Scientist: The target is a DUF3876 domain-containing protein from Bacteroidales.

Target sequence: MGNERMILSPDSLAGGWESLDGSPDFYIFRDSSGDYRLLAYSLDAEYGRGSFSLYRIDGDGEGCHIRIGTKECRFMSEGCPHTLHVMGWGRYMRN

Starting nanobody: EVQLVESGGGVVQPGGSLRLSCAASGFTVSTYTMNWYRQAAGIERELIASINSNGNTGYVDSVKGRFTISRDNSENTMYLQMNSLRAEDTGLYYCASRPSLFADLFNRKKYWGQGTLVTVSS

Modelled complex:
Amino acid sequence: MGNERMILSPDSLAGGWESLDGSPDFYIFRDSSGDYRLLAYSLDAEYGRGSFSLYRIDGDGEGCHIRIGTKECRFMSEGCPHTLHVMGWGRYMRN
Amino acid sequence: EVQLVESGGGVVQPGGSLRLSCAASGFTVSTYTMNWYRQAAGIERELIASINSNGNTGYVDSVKGRFTISRDNSENTMYLQMNSLRAEDTGLYYCASRPSLFADLFNRKKYWGQGTLVTVSS
């Protein structure tokens, strides 16, 4: 896998992630049924209301992603365990 | 009240070094995620370096290996050491802070400094 992005397993993503781009921070965990979930937090600053969104992380032969409506947001390695790129959401740093 | 004050900008030749400082008051830098942004003329402000409360750091590719973010908790100050400077590094450099992951769910306000100018020119 020399110069290619590494395929990320959901287990390697577990834990907290802080957005570098103003997207929601999120936390990845394994639930009691064995599924990996992503818990994202959004704050609507105009109305002062926050909300959590929960997504299932699905895997295939090319890695893992979450689905938001019709969009697929893939997790992509940046070659460092402390940073992560999430398509559509931008870059993240591990908390 | 929160204040962030940048300093250390100036004029430097290509290949030179500068160290920027961001002095914080009204909060403790070690408990926040702290960022450096850069804005070149006519371009949107871009994040270039980050350090969080755990000490993990992140950089954009254009500065990796040349810039180092750090903090000094005793001085409540964040730094950006900039080495091997290039003309394209010219711009206003801002420090910014944000709450750590899920801290203060009802106030996620970012705080910004006023910027310090870096000019890389021969």
């Amino acid at each position: 896998m020399g110069n290619e992005r590494m395929i990320l397993s959901p287990d390697s993503l577990a834990g907290g992630w802080e957005s570098l781009d103003g997207s929601p921070d999120f936390y990845i965990f394994r639930d009691s049924s064995g599924d990996y979930r992503l818990l994202a937090y959004s704050l609507d600053a105009e109305y002062g209301r926050g909300s959590f969104s929960l997504y299932r992380i699905d895997g295939d032969g090319e890695g893992c992603h979450i689905r938001i409506g019709t969009k697929e947001c893939r997790f992509m390695s940046e070659g460092c365990p402390h940073t992560l790129h999430v398509m559509g959401w931008g870059r993240y740093m591990r908390n | 009240e929160v204040q962030l004050v940048e300093s250390g900008g100036g004029v430097v030749q290509p290949g030179g070094s500068l160290r920027l400082s961001c002095a914080a008051s009204g909060f403790t830098v070690s408990t926040y995620t702290m960022n450096w942004y850069r804005q070149a003329a006519g371009i949107e402000r871009e994040l270039i370096a980050s350090i969080n409360s755990n000490g993990n750091t992140g950089y954009v590719d254009s500065v990796k290996g040349r810039f180092t973010i750090s903090r000094d908790n005793s001085e409540n100050t964040m730094y950006l050491q900039m080495n091997s400077l290039r003309a394209e590094d010219t711009g206003l450099y801002y420090c910014a802070s944000r709450p750590s992951l899920f801290a203060d769910l009802f106030n996620r306000k970012k705080y910004w400094g006023q910027g310090t100018l870096v000019t890389v020119s021969s």

Colleague: All the structures and effects we discuss are computed predictions, plausible but not confirmed by measurement.

Scientist: What does F106D do to the nanobody?

Colleague: Phe106, in CDR3, only grazes the target's Tyr41, Leu43 and Gly48. The design ranks higher, so the change is kept. Asp106 makes no lasting contact, but binder Asn56 gains a hydrogen bond to target His82, and binder Phe102 reaches target Leu39. Shedding a bulky, little-used ring may let the loop settle better.

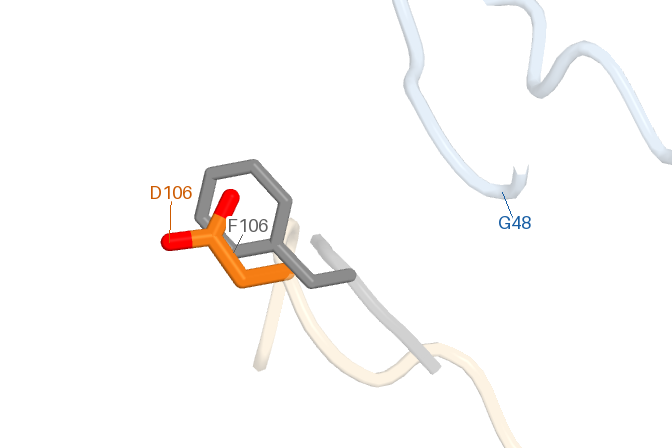
F106D near target Gly48, with the old side chain gray, the new one orange and the target blue. Each close-up shows one of several predicted models, with close polar atoms joined by dashes; the description keeps to bonds found in a majority of the models.

Scientist: With Asp106 in place, what about R98S?

Colleague: Arg98, in CDR3, lies against target Glu18 and forms a salt bridge with Asp25. Predicted affinity falls sharply, and no reliable binding arrangement emerges. Serine presumably lacks both the reach and the positive charge that suit this acidic patch.

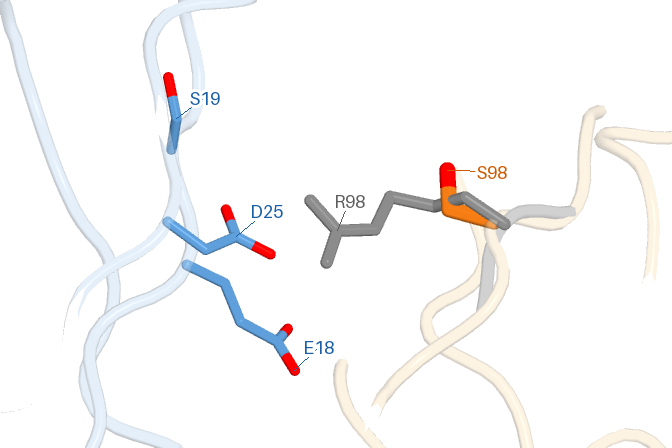
R98S overlaid on the earlier design's pose, with target Glu18, Ser19 and Asp25.

Scientist: And F102Q, further along that loop?

Colleague: Phe102 nestles among the target's Asp25, Phe26, Tyr27, Leu39, Tyr41 and Phe52. The change brings a large predicted loss, leaving the binder's placement uncertain. This surface is largely aromatic and nonpolar, so a flexible, polar amide is probably a poor substitute for a flat ring.

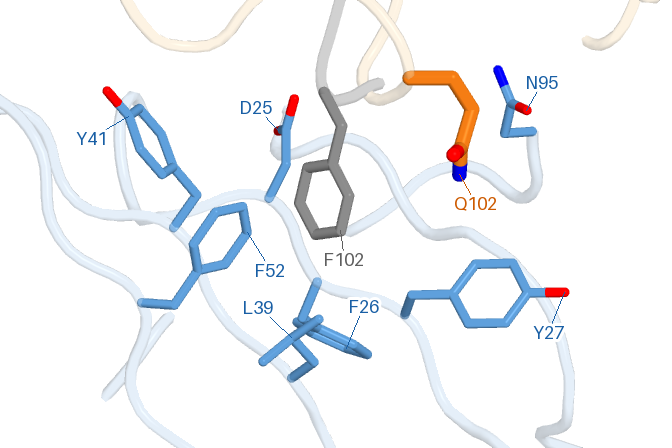
F102Q overlaid on the earlier design's pose, with target Phe26, Tyr27, Leu39, Tyr41 and Phe52.

Scientist: How does S50M+R98H fare?

Colleague: Ser50, in CDR2, touches target Met93, while Arg98 engages target Glu18 and Asp25. This design ranks far lower than the best design so far, with no dependable pose. Methionine might crowd its neighbors, and the shorter, mostly neutral histidine might lose the salt bridge, but this pair cannot separate those effects.

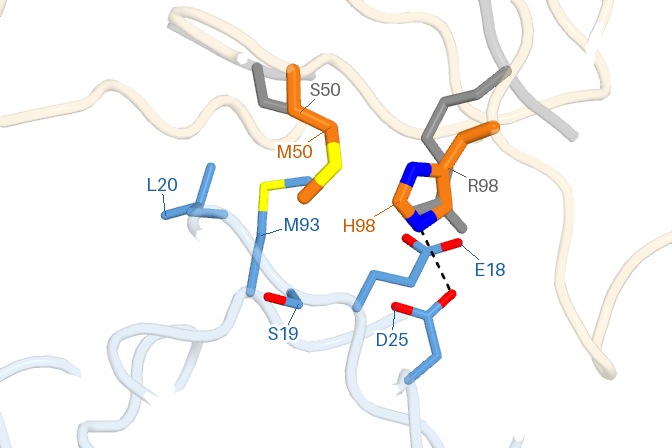
S50M+R98H with target Glu18, Ser19, Leu20, Asp25 and Met93.

Scientist: What happens with L101I?

Colleague: Leu101, in CDR3, rests against target Gly16, Glu18, Asp25 and Asn95, and its backbone hydrogen-bonds to Glu18. The change is expected to hurt. Ile101 touches only target Asp25 and Tyr41, and the backbone bond is gone. Despite new hydrogen bonds elsewhere, binder Phe102 slips off target Phe26 and Leu39. Branching closer to the backbone may shift the loop.

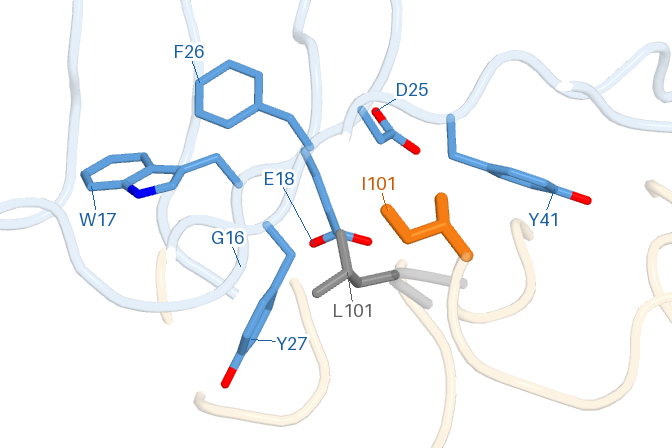
L101I with target Gly16, Glu18, Asp25, Phe26 and Tyr41.

Scientist: What about N54S+F102W?

Colleague: Asn54, in CDR2, touches target Asn95 and hydrogen-bonds to its backbone, while Phe102 occupies the aromatic patch. Predicted affinity falls. Ser54 hardly reaches Asn95, Trp102 keeps only target Tyr27 and Phe52, and binder Leu101 loses its backbone bond to target Glu18. The larger ring may fit less snugly, though either change could be responsible.

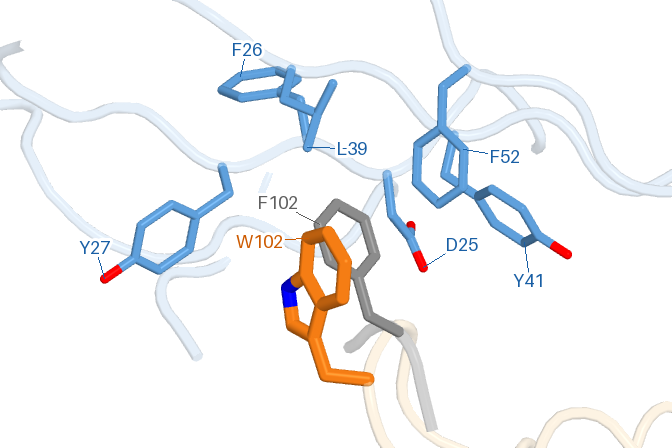
F102W with target Asp25, Phe26, Tyr27, Leu39, Tyr41 and Phe52.

Scientist: And I51R+Y59D, both in CDR2?

Colleague: Ile51 brushes target Met93, and Tyr59 hydrogen-bonds through its backbone to target Arg91. The pair gives a predicted gain and joins F106D in the best design so far. Both new residues keep the old contacts. Binder Arg98 gains a hydrogen bond to the backbone of target Ser19, while binder Asn54 and Asn56 lose some interactions. Asp59 might complement the positive charge of Arg91, but the contacts do not clearly explain the gain, and neither change can be credited alone.

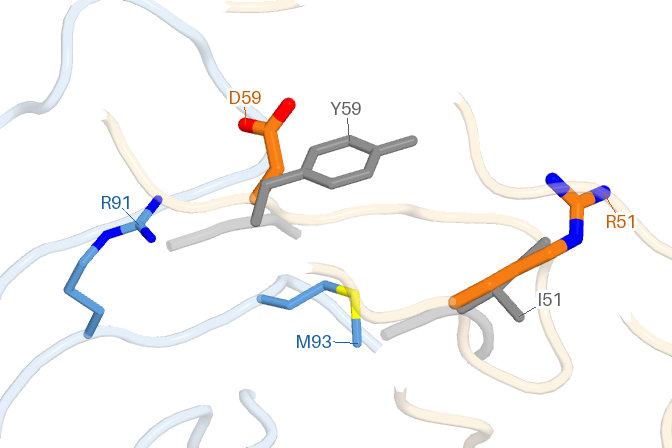
I51R+Y59D with target Arg91 and Met93.

Scientist: How does L101I behave on this background?

Colleague: Leu101 still meets target Gly16, Glu18, Asp25 and Asn95. Here the predicted loss is large. Isoleucine again contacts only target Asp25 and Tyr41, and binder Phe102 now loses target Tyr41 as well as Phe26 and Leu39. Shape at position 101 seems to govern how the neighboring ring sits.

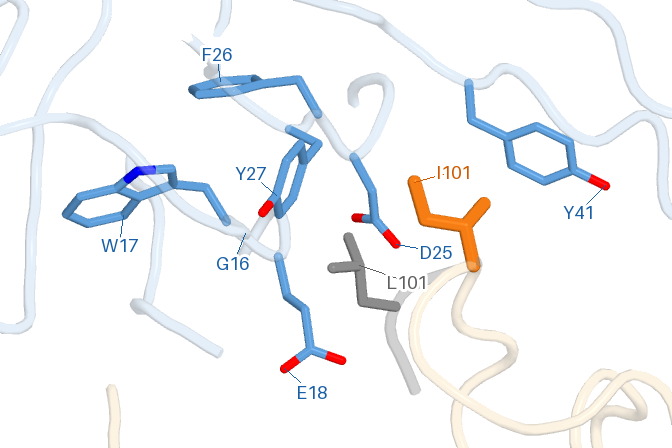
L101I beside target Gly16, Glu18, Asp25, Phe26 and Tyr41.

Scientist: What does N56S do?

Colleague: Asn56, in CDR2, hydrogen-bonds to the backbone of target Arg94. With serine, the design ranks far lower and the complex cannot be modelled with confidence. Serine can also form hydrogen bonds, but it may be too short to reach that strand.

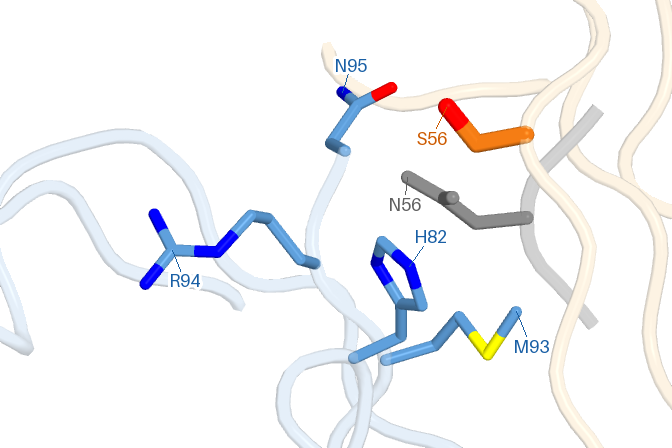
N56S with target His82, Met93, Arg94 and Asn95.

Scientist: And R98H by itself?

Colleague: Arg98 now touches target Glu18, bonds to the Ser19 backbone and pairs with Asp25. Predicted affinity drops steeply, with no trustworthy pose, so histidine needs no accompanying change at position 50 to do harm. Together with the serine result, this suggests a need for a long, positively charged side chain.

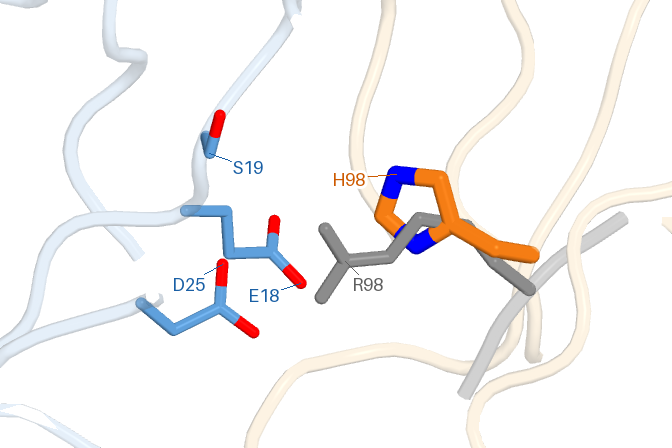
R98H with target Glu18, Ser19 and Asp25.

Scientist: How about F102M?

Colleague: Phe102 still spans the patch around target Phe26, Tyr27, Tyr41 and Phe52. Methionine is expected to hurt badly, and the binder has no well-defined position. Being hydrophobic is apparently insufficient, and the ring's flat, rigid shape probably matters too.

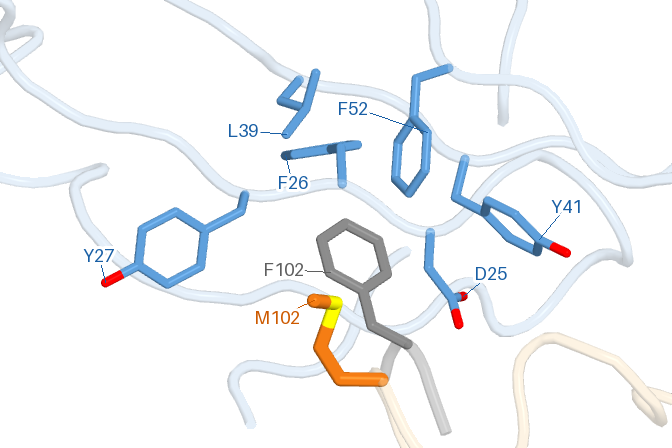
F102M with target Asp25, Phe26, Tyr27, Leu39, Tyr41 and Phe52.

Scientist: What comes of N107V?

Colleague: Asn107, in CDR3, makes only glancing contact with target Leu43. The design ranks much lower. Val107 has no stable partner on the target, and binder Phe102 loses target Asp25, Phe26 and Leu39. The effect looks indirect: asparagine may support a loop shape that valine, branched near the backbone, disfavors.

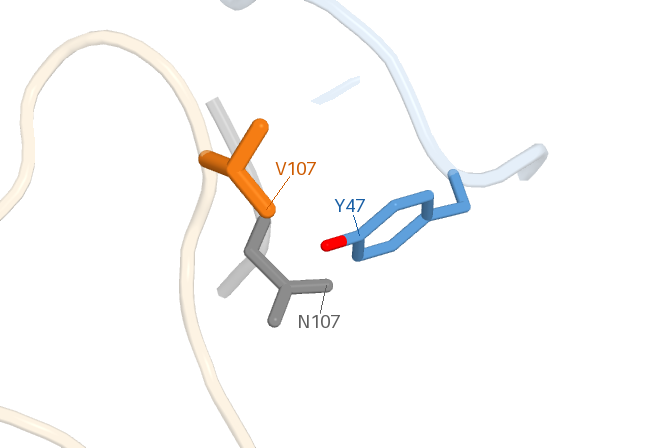
N107V near target Tyr47.

Scientist: Back in CDR2, what about G58L?

Colleague: Gly58 skims target Thr83 and Met93. Predicted affinity is essentially unchanged, and the change is not kept. Leu58 leans on Thr83, while binder Asp59 loses its backbone bond to target Arg91, so the two effects may cancel.

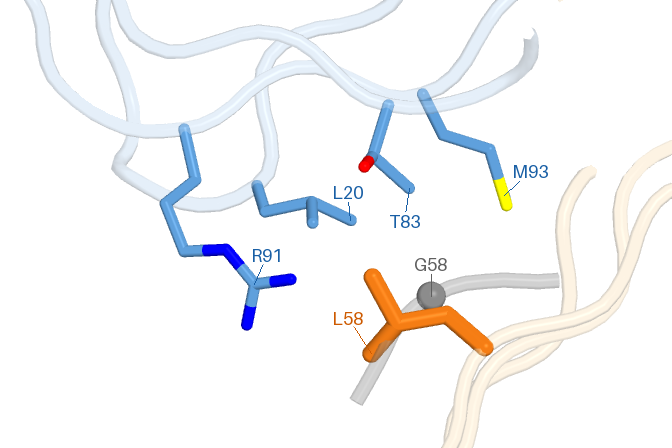
G58L with target Leu20, Thr83, Arg91 and Met93.

Scientist: And N52G in the same loop?

Colleague: Asn52 sits against target Met93 and hydrogen-bonds to the Arg94 backbone. There is a large predicted loss, with no convincing bound pose. Glycine removes the side chain and adds flexibility, which likely weakens the hold on this strand.

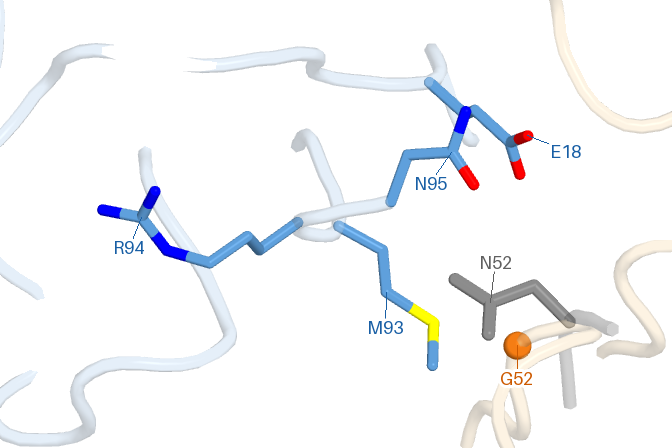
N52G with target Glu18, Met93, Arg94 and Asn95.

Scientist: What if the change is N52L?

Colleague: It replaces the same asparagine, with its contacts to target Met93 and Arg94. This also ranks far lower. Leu52 touches target Glu18 and Met93 but lacks the hydrogen bond. Other contacts rearrange: binder Asn54 picks up the Arg94 backbone, while binder Ser50 leaves Met93. Since leucine is roughly asparagine's size, the polar amide is probably what is missed.

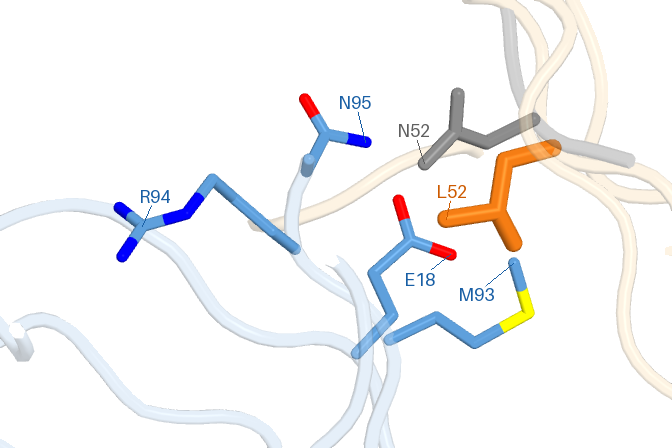
N52L with target Glu18, Met93, Arg94 and Asn95.

Scientist: How does T33N+D106N compare?

Colleague: Thr33, in CDR1, hydrogen-bonds to target Glu18, and Asp106 has no persistent target contact. Predicted affinity falls a long way, and the pose becomes uncertain. Disturbing the threonine's bond is a plausible cause, but the two changes arrive together, so neither can be singled out.

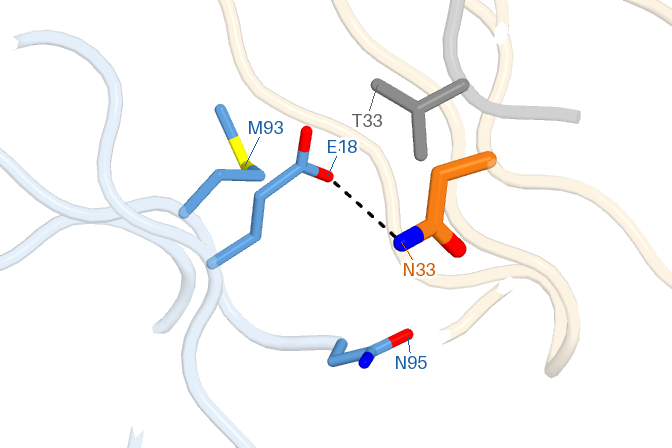
T33N with target Glu18, Met93 and Asn95.

Scientist: What about L101H?

Colleague: Leu101 fits against target Gly16, Glu18, Asp25 and Asn95. Histidine is expected to hurt greatly and yields no reliable complex. Even with acidic residues nearby, a rigid, polar ring seems unable to reproduce leucine's fit.

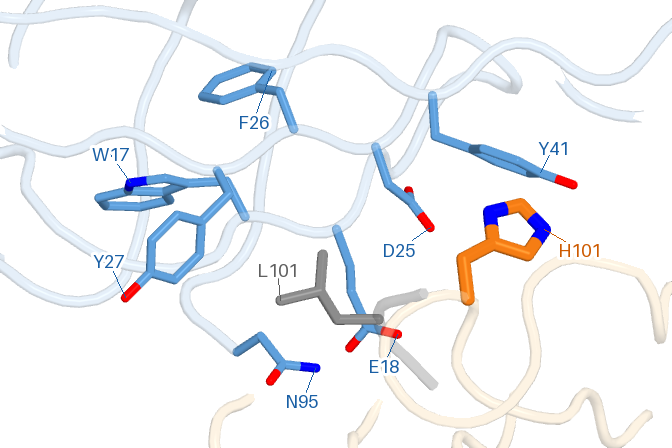
L101H with target Trp17, Glu18, Asp25, Tyr27 and Asn95.

Scientist: And G58Y?

Colleague: Gly58 has only its faint contacts with target Thr83 and Met93. The design ranks higher and becomes the best design so far. Tyr58 lies against target Leu20 and Arg91 and hydrogen-bonds to Arg91. Binder Asp59 loses its backbone bond to that arginine, as it does with G58L, but tyrosine supplies a replacement along with broader packing, which may explain the difference.

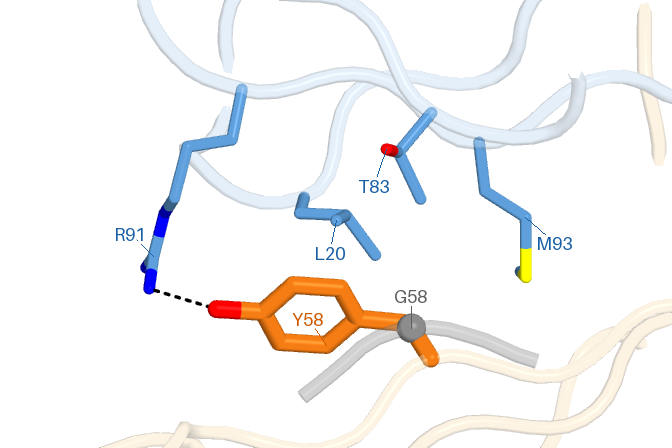
G58Y with target Leu20, Thr83, Arg91 and Met93.

Scientist: With Tyr58 kept, what does D106G do?

Colleague: Asp106 still holds no steady contact with the target. The design ranks about the same, so aspartate stays. Glycine makes no lasting contact either, suggesting that the predicted gain from F106D owes more to removing phenylalanine than to adding a negative charge.

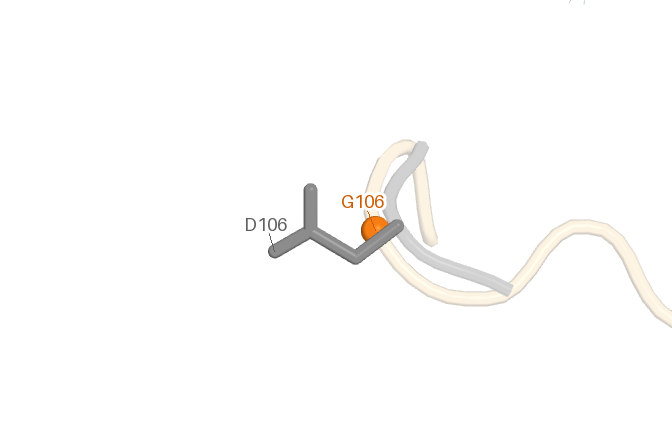
D106G, with no target residue close enough to be drawn.

Scientist: Which design is best overall?

Colleague: The one carrying I51R+G58Y+Y59D+F106D. It ranks far higher than the starting nanobody, and its interface is predicted with confidence.

Its sequence is: EVQLVESGGGVVQPGGSLRLSCAASGFTVSTYTMNWYRQAAGIERELIASRNSNGNTYDVDSVKGRFTISRDNSENTMYLQMNSLRAEDTGLYYCASRPSLFADLDNRKKYWGQGTLVTVSS

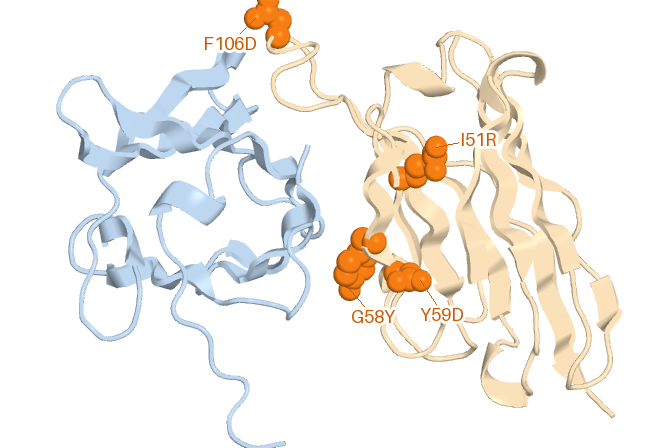
The whole final complex, with the target pale blue, the binder pale orange and the side chains that differ from the start as orange spheres.

Scientist: So what does this target want from a binder?

Colleague: In CDR3, the predictions favor a long, positive arginine at 98 for target Glu18 and Asp25, leucine's particular shape at 101, and a phenylalanine ring at 102 for the aromatic patch. Binder Leu105 and Arg108 also contact this region, though no design varies them.

In CDR2, they favor asparagines at 52 and 56, whose amides can bond to the backbone of target Arg94, and a tyrosine at 58 that both packs and hydrogen-bonds at target Arg91. Binder Arg51 and Asp59 are supported only as a pair. In CDR1, Thr33 bonds to target Glu18, although its contribution is never isolated.

The predictions argue against shortening or neutralizing binder Arg98, removing the amides at 52 and 56, or treating hydrophobic side chains as interchangeable at 101 and 102. Binder positions with little direct contact count too: 106 does well with aspartate or glycine and less well with phenylalanine, while 107 strongly favors asparagine over valine, probably because both positions influence how CDR3 sits on the target.